# Side-chain swaps in an antibody Fv modelled against a BolA family protein

An arginine on a helix, with a glutamate as its neighbour and a tyrosine and a methionine nearby, marked the site examined here. The target was a bacterial BolA family transcriptional regulator, and the binder was an antibody Fv.

Target sequence: MYREPRGSVTRAGVNPEEMQKRIETAIPGASARVEGADRHFSAVVVAPAFEGRTRVEQHQMIYALFREEMASEEVHALALRTCTPAEREKETQNVAGHP

Starting design: VH: QVQLQQSGPGLVKPSGTLSLTCAVSGASITSGYLWSWVRQSPGRGLEWIGGILDAEDTYYSPSLKSRVTMSVDQPKNQFSLHLTSVTAADTAVYYCARLTQATGYWGQGTLVTVSS VL: DIQLTQSPSSLSVSVGDRVTITCRASQAINDNLAWYQQKPGKAPKLLLYAADKLKSGVPSRFSGSGSGTDFTLTISSLQPEDFATYYCQHDGSRYFFGGGTKVEIK

The two are predicted to dock like this:
Amino acid sequence: MYREPRGSVTRAGVNPEEMQKRIETAIPGASARVEGADRHFSAVVVAPAFEGRTRVEQHQMIYALFREEMASEEVHALALRTCTPAEREKETQNVAGHP
Amino acid sequence: QVQLQQSGPGLVKPSGTLSLTCAVSGASITSGYLWSWVRQSPGRGLEWIGGILDAEDTYYSPSLKSRVTMSVDQPKNQFSLHLTSVTAADTAVYYCARLTQATGYWGQGTLVTVSS
Amino acid sequence: DIQLTQSPSSLSVSVGDRVTITCRASQAINDNLAWYQQKPGKAPKLLLYAADKLKSGVPSRFSGSGSGTDFTLTISSLQPEDFATYYCQHDGSRYFFGGGTKVEIK
């Protein structure tokens, strides 16, 4: 009979690495950086899948991945920054091109 | 715990402006959530008015967008509703809310009456 | 924009009855649907999210089903505290509510 070693996480643990993996697995082409602890997290997500979507729609795509943890308060706060690759490139060009 | 506390006058004259403020504790209004206003009048049920995302992006119901603005006072962690050119049809209980896909935090509600 | 049509608009029922409320979306919304309960003088209370997931503390007599465009809230055996108005809500882009279903004592 298989037994979990002492120190293994046997229940859903919410941590930045697992959250990043969940986002990048579920959203095609996504690059995510997640930081935080103690039920308070932030994420920056860049994905081509966000093209043609409003900012609210982009955020809801990410929140949908964490519905259970938000319902249980394991994720108490999840601050989001989302953009498409084109939006990120445009912001870089606008800053560099300032008159 | 996230808590939403509303303030603002409960009586507005026709053609005037309805103005309400929601003070948020337990969460930052720049947290990536859509901070919303919802109203409820007899015979209409719940009506989402609009919301503001990250203190800058606004989303308004198509039926109200010509008369609605929303704003944020970020130092006070508050967001506000302004509805212009009000008529008796705008008489309702107004709620602020954070309506995420697995949680719903609501203010206490404010009855606003539009009457001469 | 997404429109939600609830039916029926009201029900007259007795304690112990099975109650079924439907919500139809004007276009597919996957499982981005919530159900709320509201009692007079109170803010709405979330019952279900993601079409069929019970919020913590909600009794198991409440259940939800559906995906896409057609959704159902069921109360398997109505209790006295369940007389209220029920709303469906789309939460996938902006927030829209159905017209509500008032569940009243017969």
């Amino acid at each position: 009979m298989y037994r979990e070693p002492r120190g293994s996480v046997t229940r859903a643990g919410v941590n930045p690495e697992e959250m990043q993996k969940r986002i990048e697995t579920a959203i095609p082409g996504a690059s995510a950086r997640v930081e935080g602890a103690d039920r308070h997290f932030s994420a920056v997500v860049v994905a081509p899948a966000f093209e043609g979507r409003t900012r609210v729609e982009q955020h809801q795509m990410i929140y949908a991945l964490f519905r259970e943890e938000m319902a249980s308060e394991e994720v108490h706060a999840l601050a989001l920054r989302t953009c498409t690759p084109a939006e990120r490139e445009k912001e870089t060009q606008n800053v560099a091109g300032h008159p | 715990q996230v808590q939403l506390q509303q303030s603002g006058p409960g009586l507005v004259k026709p053609s005037g402006t309805l103005s309400l403020t929601c003070a948020v504790s337990g969460a930052s209004i720049t947290s990536g959530y859509l901070w919303s206003w919802v109203r409820q009048s007899p015979g209409r049920g719940l009506e989402w008015i609009g919301g503001i995302l990250d203190a800058e992006d606004t989303y308004y119901s198509p039926s109200l967008k010509s008369r609605v603005t929303m704003s944020v006072d970020q130092p006070k962690n508050q967001f506000s509703l302004h509805l212009t050119s009000v008529t008796a049809a705008d008489t309702a209980v107004y709620y602020c809310a954070r309506l995420t896909q697995a949680t719903g935090y609501w203010g206490q509600g404010t009855l606003v009456t539009v009457s001469s | 924009d997404i429109q939600l049509t609830q039916s029926p608009s009201s029900l007259s029922v007795s304690v112990g009855d099975r109650v079924t409320i439907t919500c139809r979306a004007s276009q597919a919304i996957n499982d981005n649907l919530a159900w709320y309960q509201q009692k007079p003088g109170k803010a709405p209370k979330l019952l279900l999210y993601a079409a069929d997931k019970l919020k913590s503390g909600v009794p198991s007599r409440f259940s939800g089903s559906g995906s896409g465009t057609d959704f159902t809230l069921t109360i398997s055996s109505l209790q006295p505290e369940d007389f209220a108005t029920y709303y469906c809500q789309h939460d996938g882009s902006r927030y829209f509510f159905g017209g509500g279903t008032k569940v009243e004592i017969k």

All structures were computed, and every effect on binding was judged from a model's rating of the predicted interface rather than measured. Binder residues carry the prefix H: (heavy chain) or L: (light chain), and target residues have none. Numbering is sequential along each chain and follows no antibody scheme. Each variant was built from and compared with the parent sequence, meaning the best design up to that point.

## 1. H:L34I and L:D91L

Together, H:L34I and L:D91L improved predicted binding. In CDR-H1, the isoleucine kept the leucine's contact with V56 and also reached Q60. In CDR-L3, the aspartate had only grazed Q60, whereas the leucine rested against it. Elsewhere, L:K53 gained a salt bridge to E68. Closer packing around Q60 may have helped, although this variant could not apportion the credit. Both swaps were carried forward.

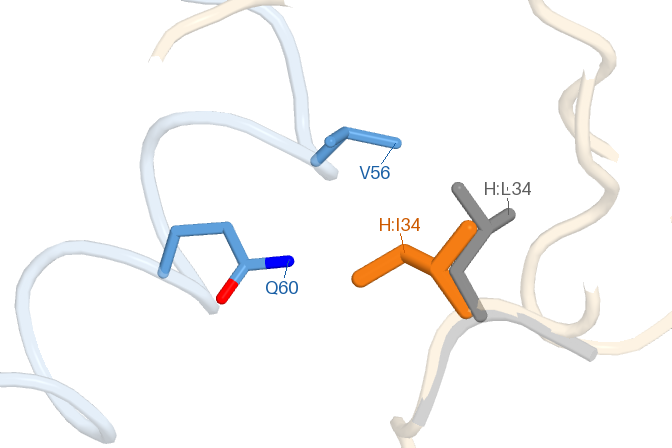
H:L34I is shown with V56 and Q60, with the old side chain gray, the new one orange and target residues blue. Each close-up shows one of several predicted models, with close polar atoms joined by dashes; the text goes by what most predictions agree on, which may be fewer bonds.

## 2. H:Q101S

The CDR-H3 swap H:Q101S gave a much poorer predicted binder and was discarded. The glutamine had lain against A64 and hydrogen-bonded to R67. Serine scarcely reached either, and H:T100 lost its contact with M70. Although also polar, serine was probably too short to span the gap to this helix.

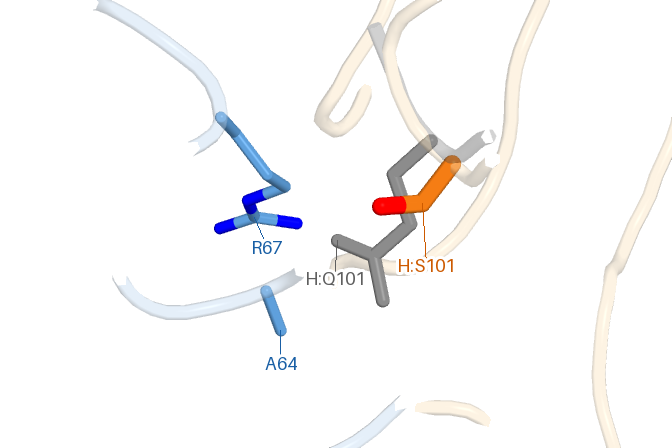
H:Q101S is shown beside A64 and R67.

## 3. H:D57F

Predicted binding was greatly reduced by H:D57F in CDR-H2, so the aspartate stayed. Its salt bridge with R55 gave way to simple packing by the ring, the binder shifted on the target, and contacts with T54 and A79 disappeared. A small acidic group apparently suited the space beside this arginine better than a bulky aromatic one.

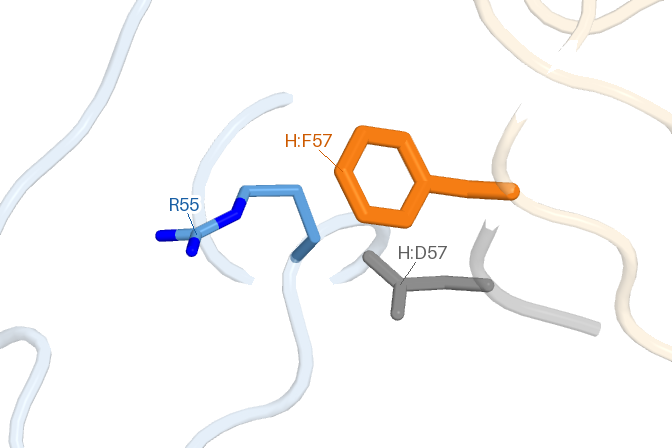
H:D57F is shown next to R55.

## 4. H:Y59S

With H:Y59S in CDR-H2, the Fv was a better predicted binder and became the parent sequence. The tyrosine had touched T54 and V56 and hydrogen-bonded to the R55 backbone, while serine kept only the V56 contact. H:Y33 gained a backbone hydrogen bond to Y63, and H:D57 stayed against R55 without its salt bridge. These contacts did not readily explain the gain, though removing the ring may have let neighbouring loops settle.

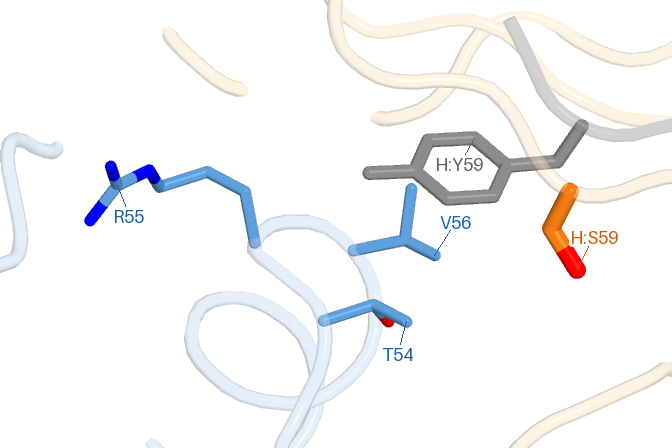
H:Y59S is shown with T54, R55 and V56.

## 5. H:G32R and L:S93D

Combining H:G32R with L:S93D sharply reduced predicted binding, and neither was kept. The CDR-H1 glycine had made backbone hydrogen bonds to H59 and Y63. Arginine instead leaned on H59 and brought its positive charge near R55, while H:S31 lost its backbone pairing with L80. In CDR-L3, the aspartate touched E57 as serine had, now placing acid beside acid. Either like-charge pairing, or the disturbed CDR-H1 backbone bonds, could have been responsible.

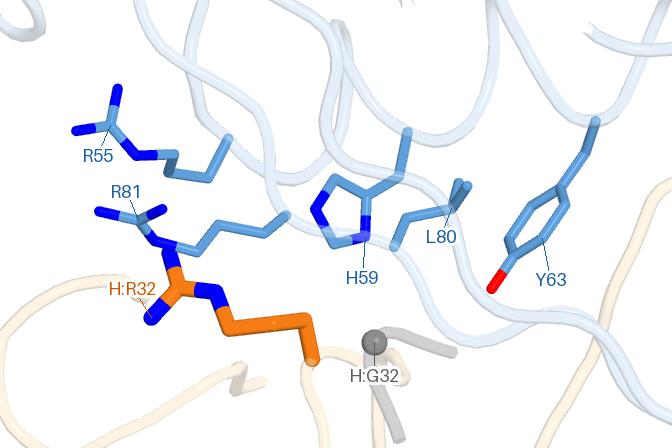
H:G32R is shown among R55, H59, Y63, L80 and R81.

## 6. H:A102N and L:D31E

The variant carrying H:A102N and L:D31E was a far poorer predicted binder and was set aside. Both original residues had engaged R67, the CDR-H3 alanine by packing and the CDR-L1 aspartate through a salt bridge. The variant could not be placed reliably on the target, so its contacts were unknown. Crowding of R67 by either larger side chain was one possible cause.

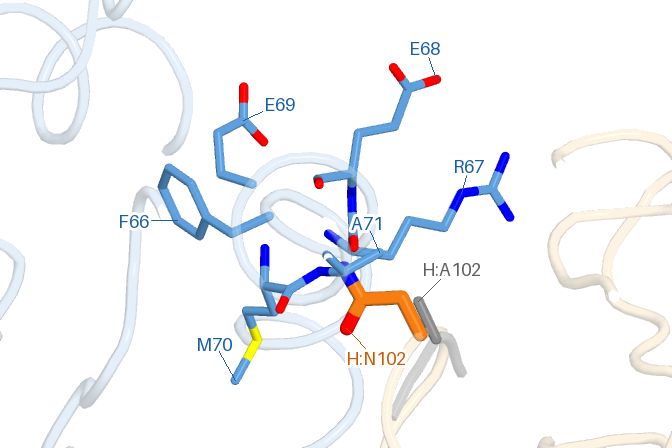
H:A102N, with the variant laid onto the parent's pose, is shown near target residues F66 to A71.

## 7. L:L91D

Restoring the starting residue through L:L91D greatly reduced predicted binding. The aspartate gave up the leucine's contact with Q60 and formed a salt bridge and a backbone hydrogen bond with R67. Meanwhile, CDR-H1 lost hydrogen bonds to H59, L78 and L80. The new charge pair seemed a poor trade for the fit elsewhere. Leucine was retained, and this reversal suggested that it had contributed to the gain in variant 1.

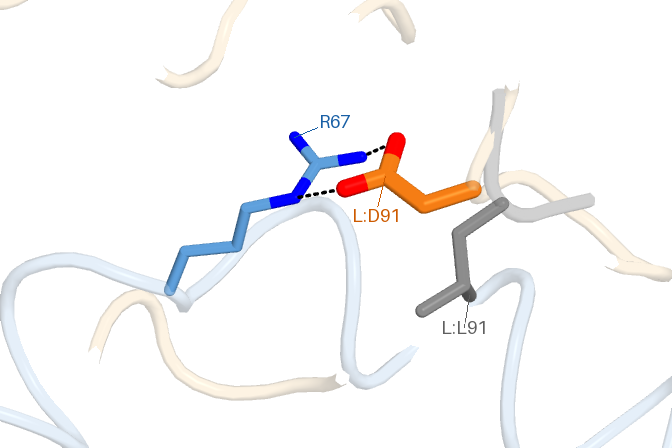
L:L91D is shown with R67, with the parent binder laid onto the variant's pose.

## 8. L:Y95W

A much poorer predicted binder resulted from L:Y95W in CDR-L3, and the swap was dropped. Tyrosine had hydrogen-bonded to Q60, whereas tryptophan merely lay against it. A new hydrogen bond from L:N32 to R67 did not compensate. The Q60 amide probably favored a well-placed hydroxyl over a larger ring.

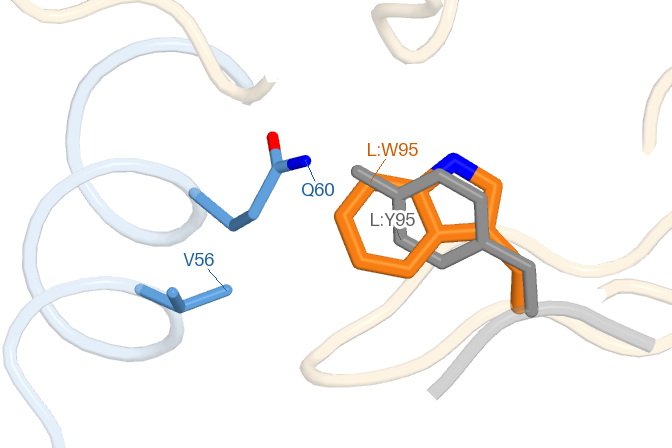
L:Y95W is shown beside V56 and Q60.

## 9. L:Y49R

The framework swap L:Y49R strongly reduced predicted binding and was not adopted. The tyrosine had covered E68 and A71, but the arginine variant yielded no dependable model of the complex. Although an arginine might have paired with E68, the loss of the flat ring or the nearness of the positive R67 may have counted for more.

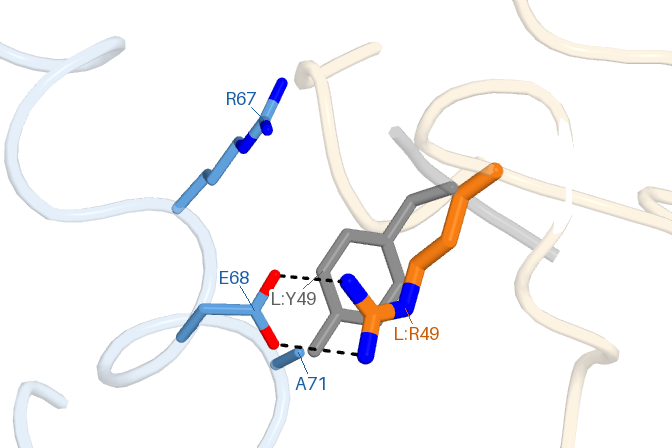
L:Y49R is shown with R67, E68 and A71.

## 10. L:D31N

After L:D31N, predicted binding was much reduced, and the parent sequence stood. Asparagine still hydrogen-bonded to R67 but could not form the aspartate's salt bridge. L:L91 also lost contact with Q60, and gains on the heavy chain did not make up the difference. Because the two side chains are nearly equal in size, the result pointed to the negative charge as the useful feature.

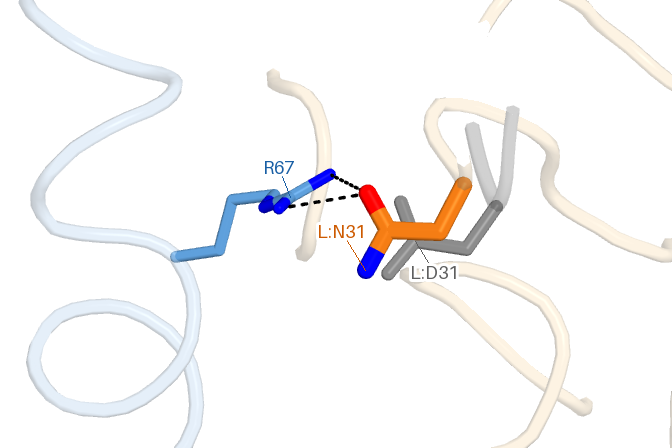
L:D31N is shown next to R67.

## 11. H:Q101K

H:Q101K made the Fv a far poorer predicted binder and was rejected. Glutamine had fitted against A64 and R67 while hydrogen-bonding to the latter, and the lysine variant's placement was too uncertain to interpret. Lysine cannot accept a hydrogen bond from arginine and would tend to repel it. Taken with the serine result, this suggested a need for both reach and a neutral acceptor.

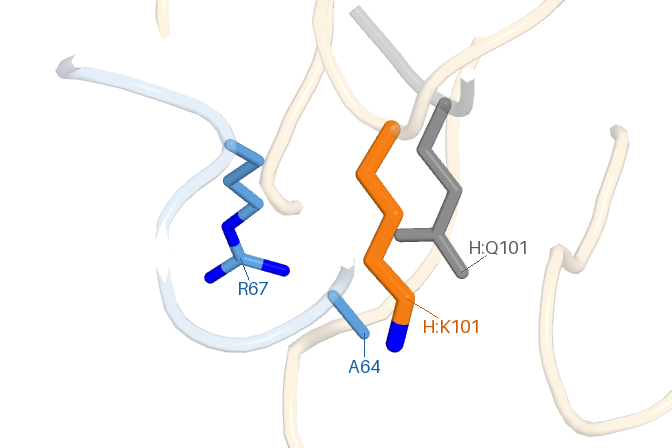
H:Q101K is shown with A64 and R67.

## 12. H:L53T

Predicted binding was improved by H:L53T in CDR-H2, which entered the parent sequence. Leucine had pressed against R55 and H59, whereas threonine only brushed V56 and H59. The larger change came in CDR-H1. H:S31 moved its backbone pairing from L80 to L78 and met A77, H:Y33 gained a hydrogen bond to the H76 backbone, and H:G32 released H59 and Y63. The smaller side chain may have helped indirectly, by letting that loop take a different register along the target's strand.

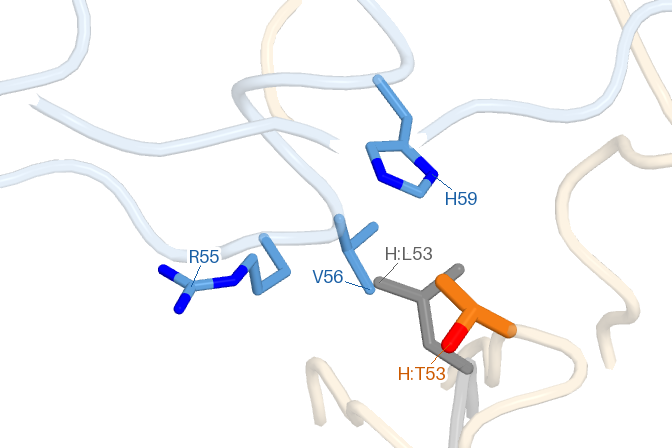
H:L53T is shown with R55, V56 and H59.

## 13. L:S93D

On its own, L:S93D left predicted binding essentially unchanged, and serine was kept. Both residues contacted E57, and the aspartate's like charge carried no evident cost. This implicated H:G32R as the likelier cause of the loss in variant 5, although the parent sequence had changed in between.

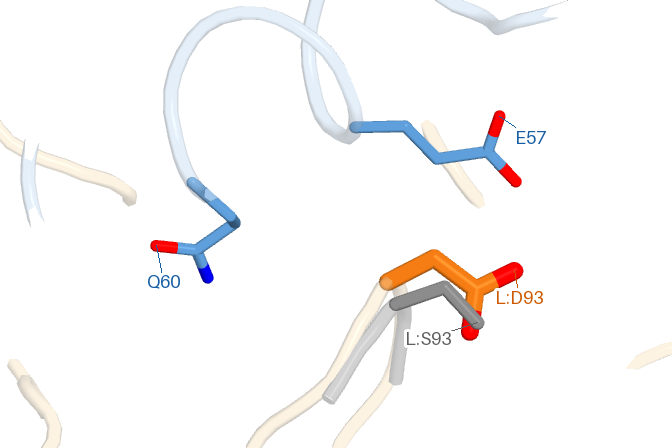
L:S93D is shown beside E57 and Q60.

## 14. H:Y33H

The CDR-H1 variant H:Y33H was a poorer predicted binder and was not carried forward. Histidine preserved the backbone hydrogen bond to Y63 and the bond to the H76 backbone, but lacked the tyrosine's packing against Y63, M70 and H76. Hydrogen bonds from H:Q101 to R67 and from L:Y49 to E68 also disappeared. The larger ring therefore seemed to matter for the surface it covered.

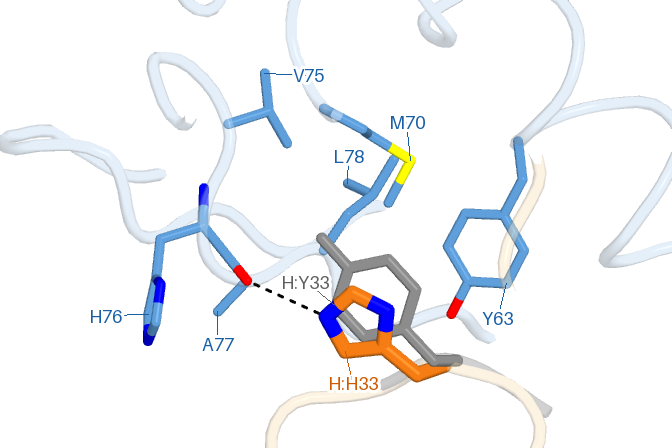
H:Y33H is shown among Y63, M70 and target residues V75 to L78.

## 15. H:S31T and H:G51Y

Pairing H:S31T with H:G51Y reduced predicted binding by a large margin, and both were discarded. Threonine lost the serine's contact with A77 and its backbone pairing with L78, only skimming A79 and L80. In CDR-H2, tyrosine reached V56, which glycine had hardly approached, but H:S59 lost its own contact there. Branching beside the strand or added bulk near V56 could each have been to blame.

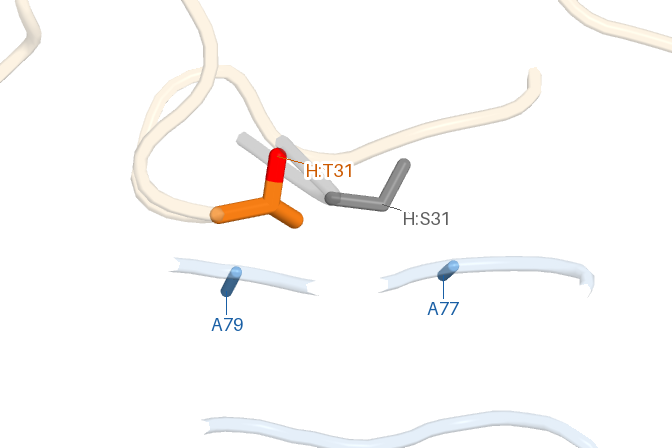
H:S31T is shown with A77 and A79.

## 16. H:Y33E and H:Q101R

With H:Y33E and H:Q101R together, the Fv was a much poorer predicted binder, and neither swap was retained. Glutamate made only marginal contact with Y63 and M70, where the tyrosine had nestled. Arginine left the glutamine's place at A64 and R67 for a salt bridge with E73 and hydrogen bonds to the M70 and H76 backbones. H:S31 also lost its hold on the strand. The new polar contacts apparently could not replace the old arrangement, though the swaps' effects were not separable.

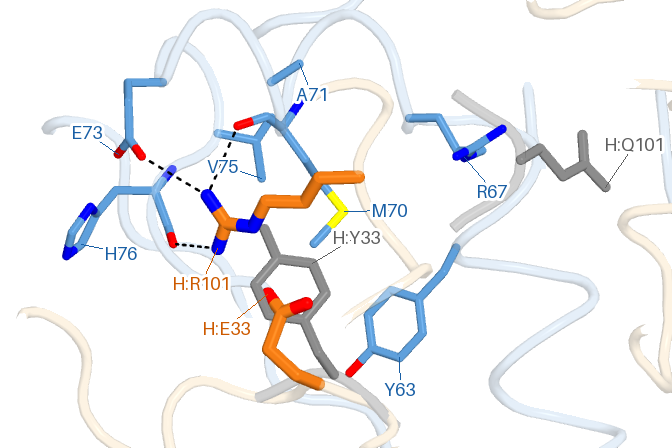
H:Q101R and H:Y33E are shown near Y63, R67, M70, E73 and H76, with the parent binder laid onto the variant's pose.

## 17. H:Y33W and L:Y49K

Predicted binding was greatly reduced when H:Y33W accompanied L:Y49K, so the parent sequence stood. Tryptophan kept the tyrosine's packing and extended it to A77, but lost the hydrogen bond to the H76 backbone. Lysine formed a salt bridge with E68 in place of a hydrogen bond and ring contacts with E68 and A71. Hydrogen bonds from CDR-H3 to R67 and E73 were lost too. The result echoed L:Y49R, but a cost from the tryptophan could not be excluded.

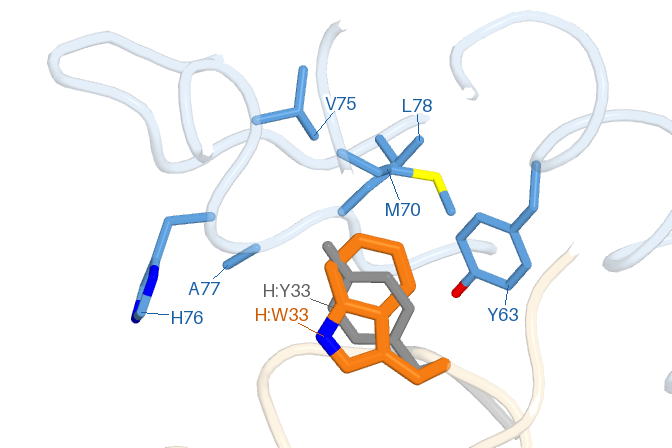
H:Y33W is shown among Y63, M70 and target residues V75 to L78.

## The best design and what the predictions favored

Variant 12, carrying H:L34I, H:L53T, H:Y59S and L:D91L, was the best overall. It was a far better predicted binder than the starting design, and its interface was modelled with confidence.

Final design: VH: QVQLQQSGPGLVKPSGTLSLTCAVSGASITSGYIWSWVRQSPGRGLEWIGGITDAEDTSYSPSLKSRVTMSVDQPKNQFSLHLTSVTAADTAVYYCARLTQATGYWGQGTLVTVSS VL: DIQLTQSPSSLSVSVGDRVTITCRASQAINDNLAWYQQKPGKAPKLLLYAADKLKSGVPSRFSGSGSGTDFTLTISSLQPEDFATYYCQHLGSRYFFGGGTKVEIK

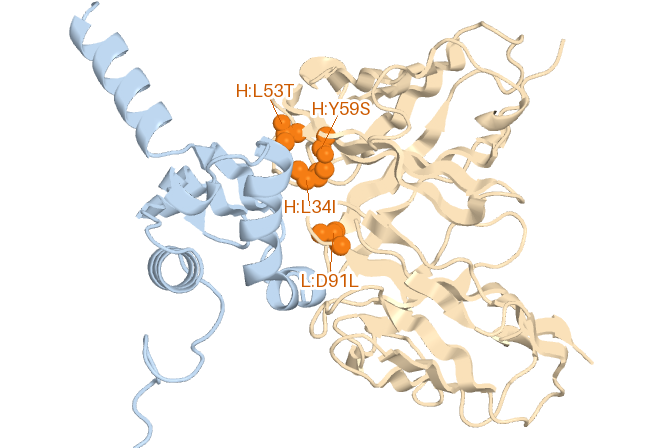
The whole final complex is shown with the target pale blue, the binder pale orange and side chains that differ from the start as orange spheres.

Around R67, the predictions favored a negative charge at L:D31 and a long, neutral amide at H:Q101, with the small H:A102 alongside. Tyrosines flanked this centre, H:Y33 against Y63, M70 and H76, and L:Y49 against E68 and A71, each combining ring packing with hydrogen bonding. Q60 was best served by a nonpolar side chain at L:L91 and the hydroxyl of L:Y95, with H:I34 spanning to V56.

Near R55 and V56, the predictions favored small polar or acidic residues in CDR-H2, namely H:T53, H:D57 and H:S59. With these in place, H:S31 paired with the target's strand at L78. L:S93 was more tolerant, accepting aspartate even beside E57.

The predictions argued against positive charge in place of H:Q101 or L:Y49, against shrinking H:Q101 or H:Y33, against neutralizing L:D31, and against bulkier aromatic replacements for H:D57 or L:Y95. An added salt bridge was no guarantee of better predicted binding, since several variants gained one while losing packing or backbone hydrogen bonds and fared much worse.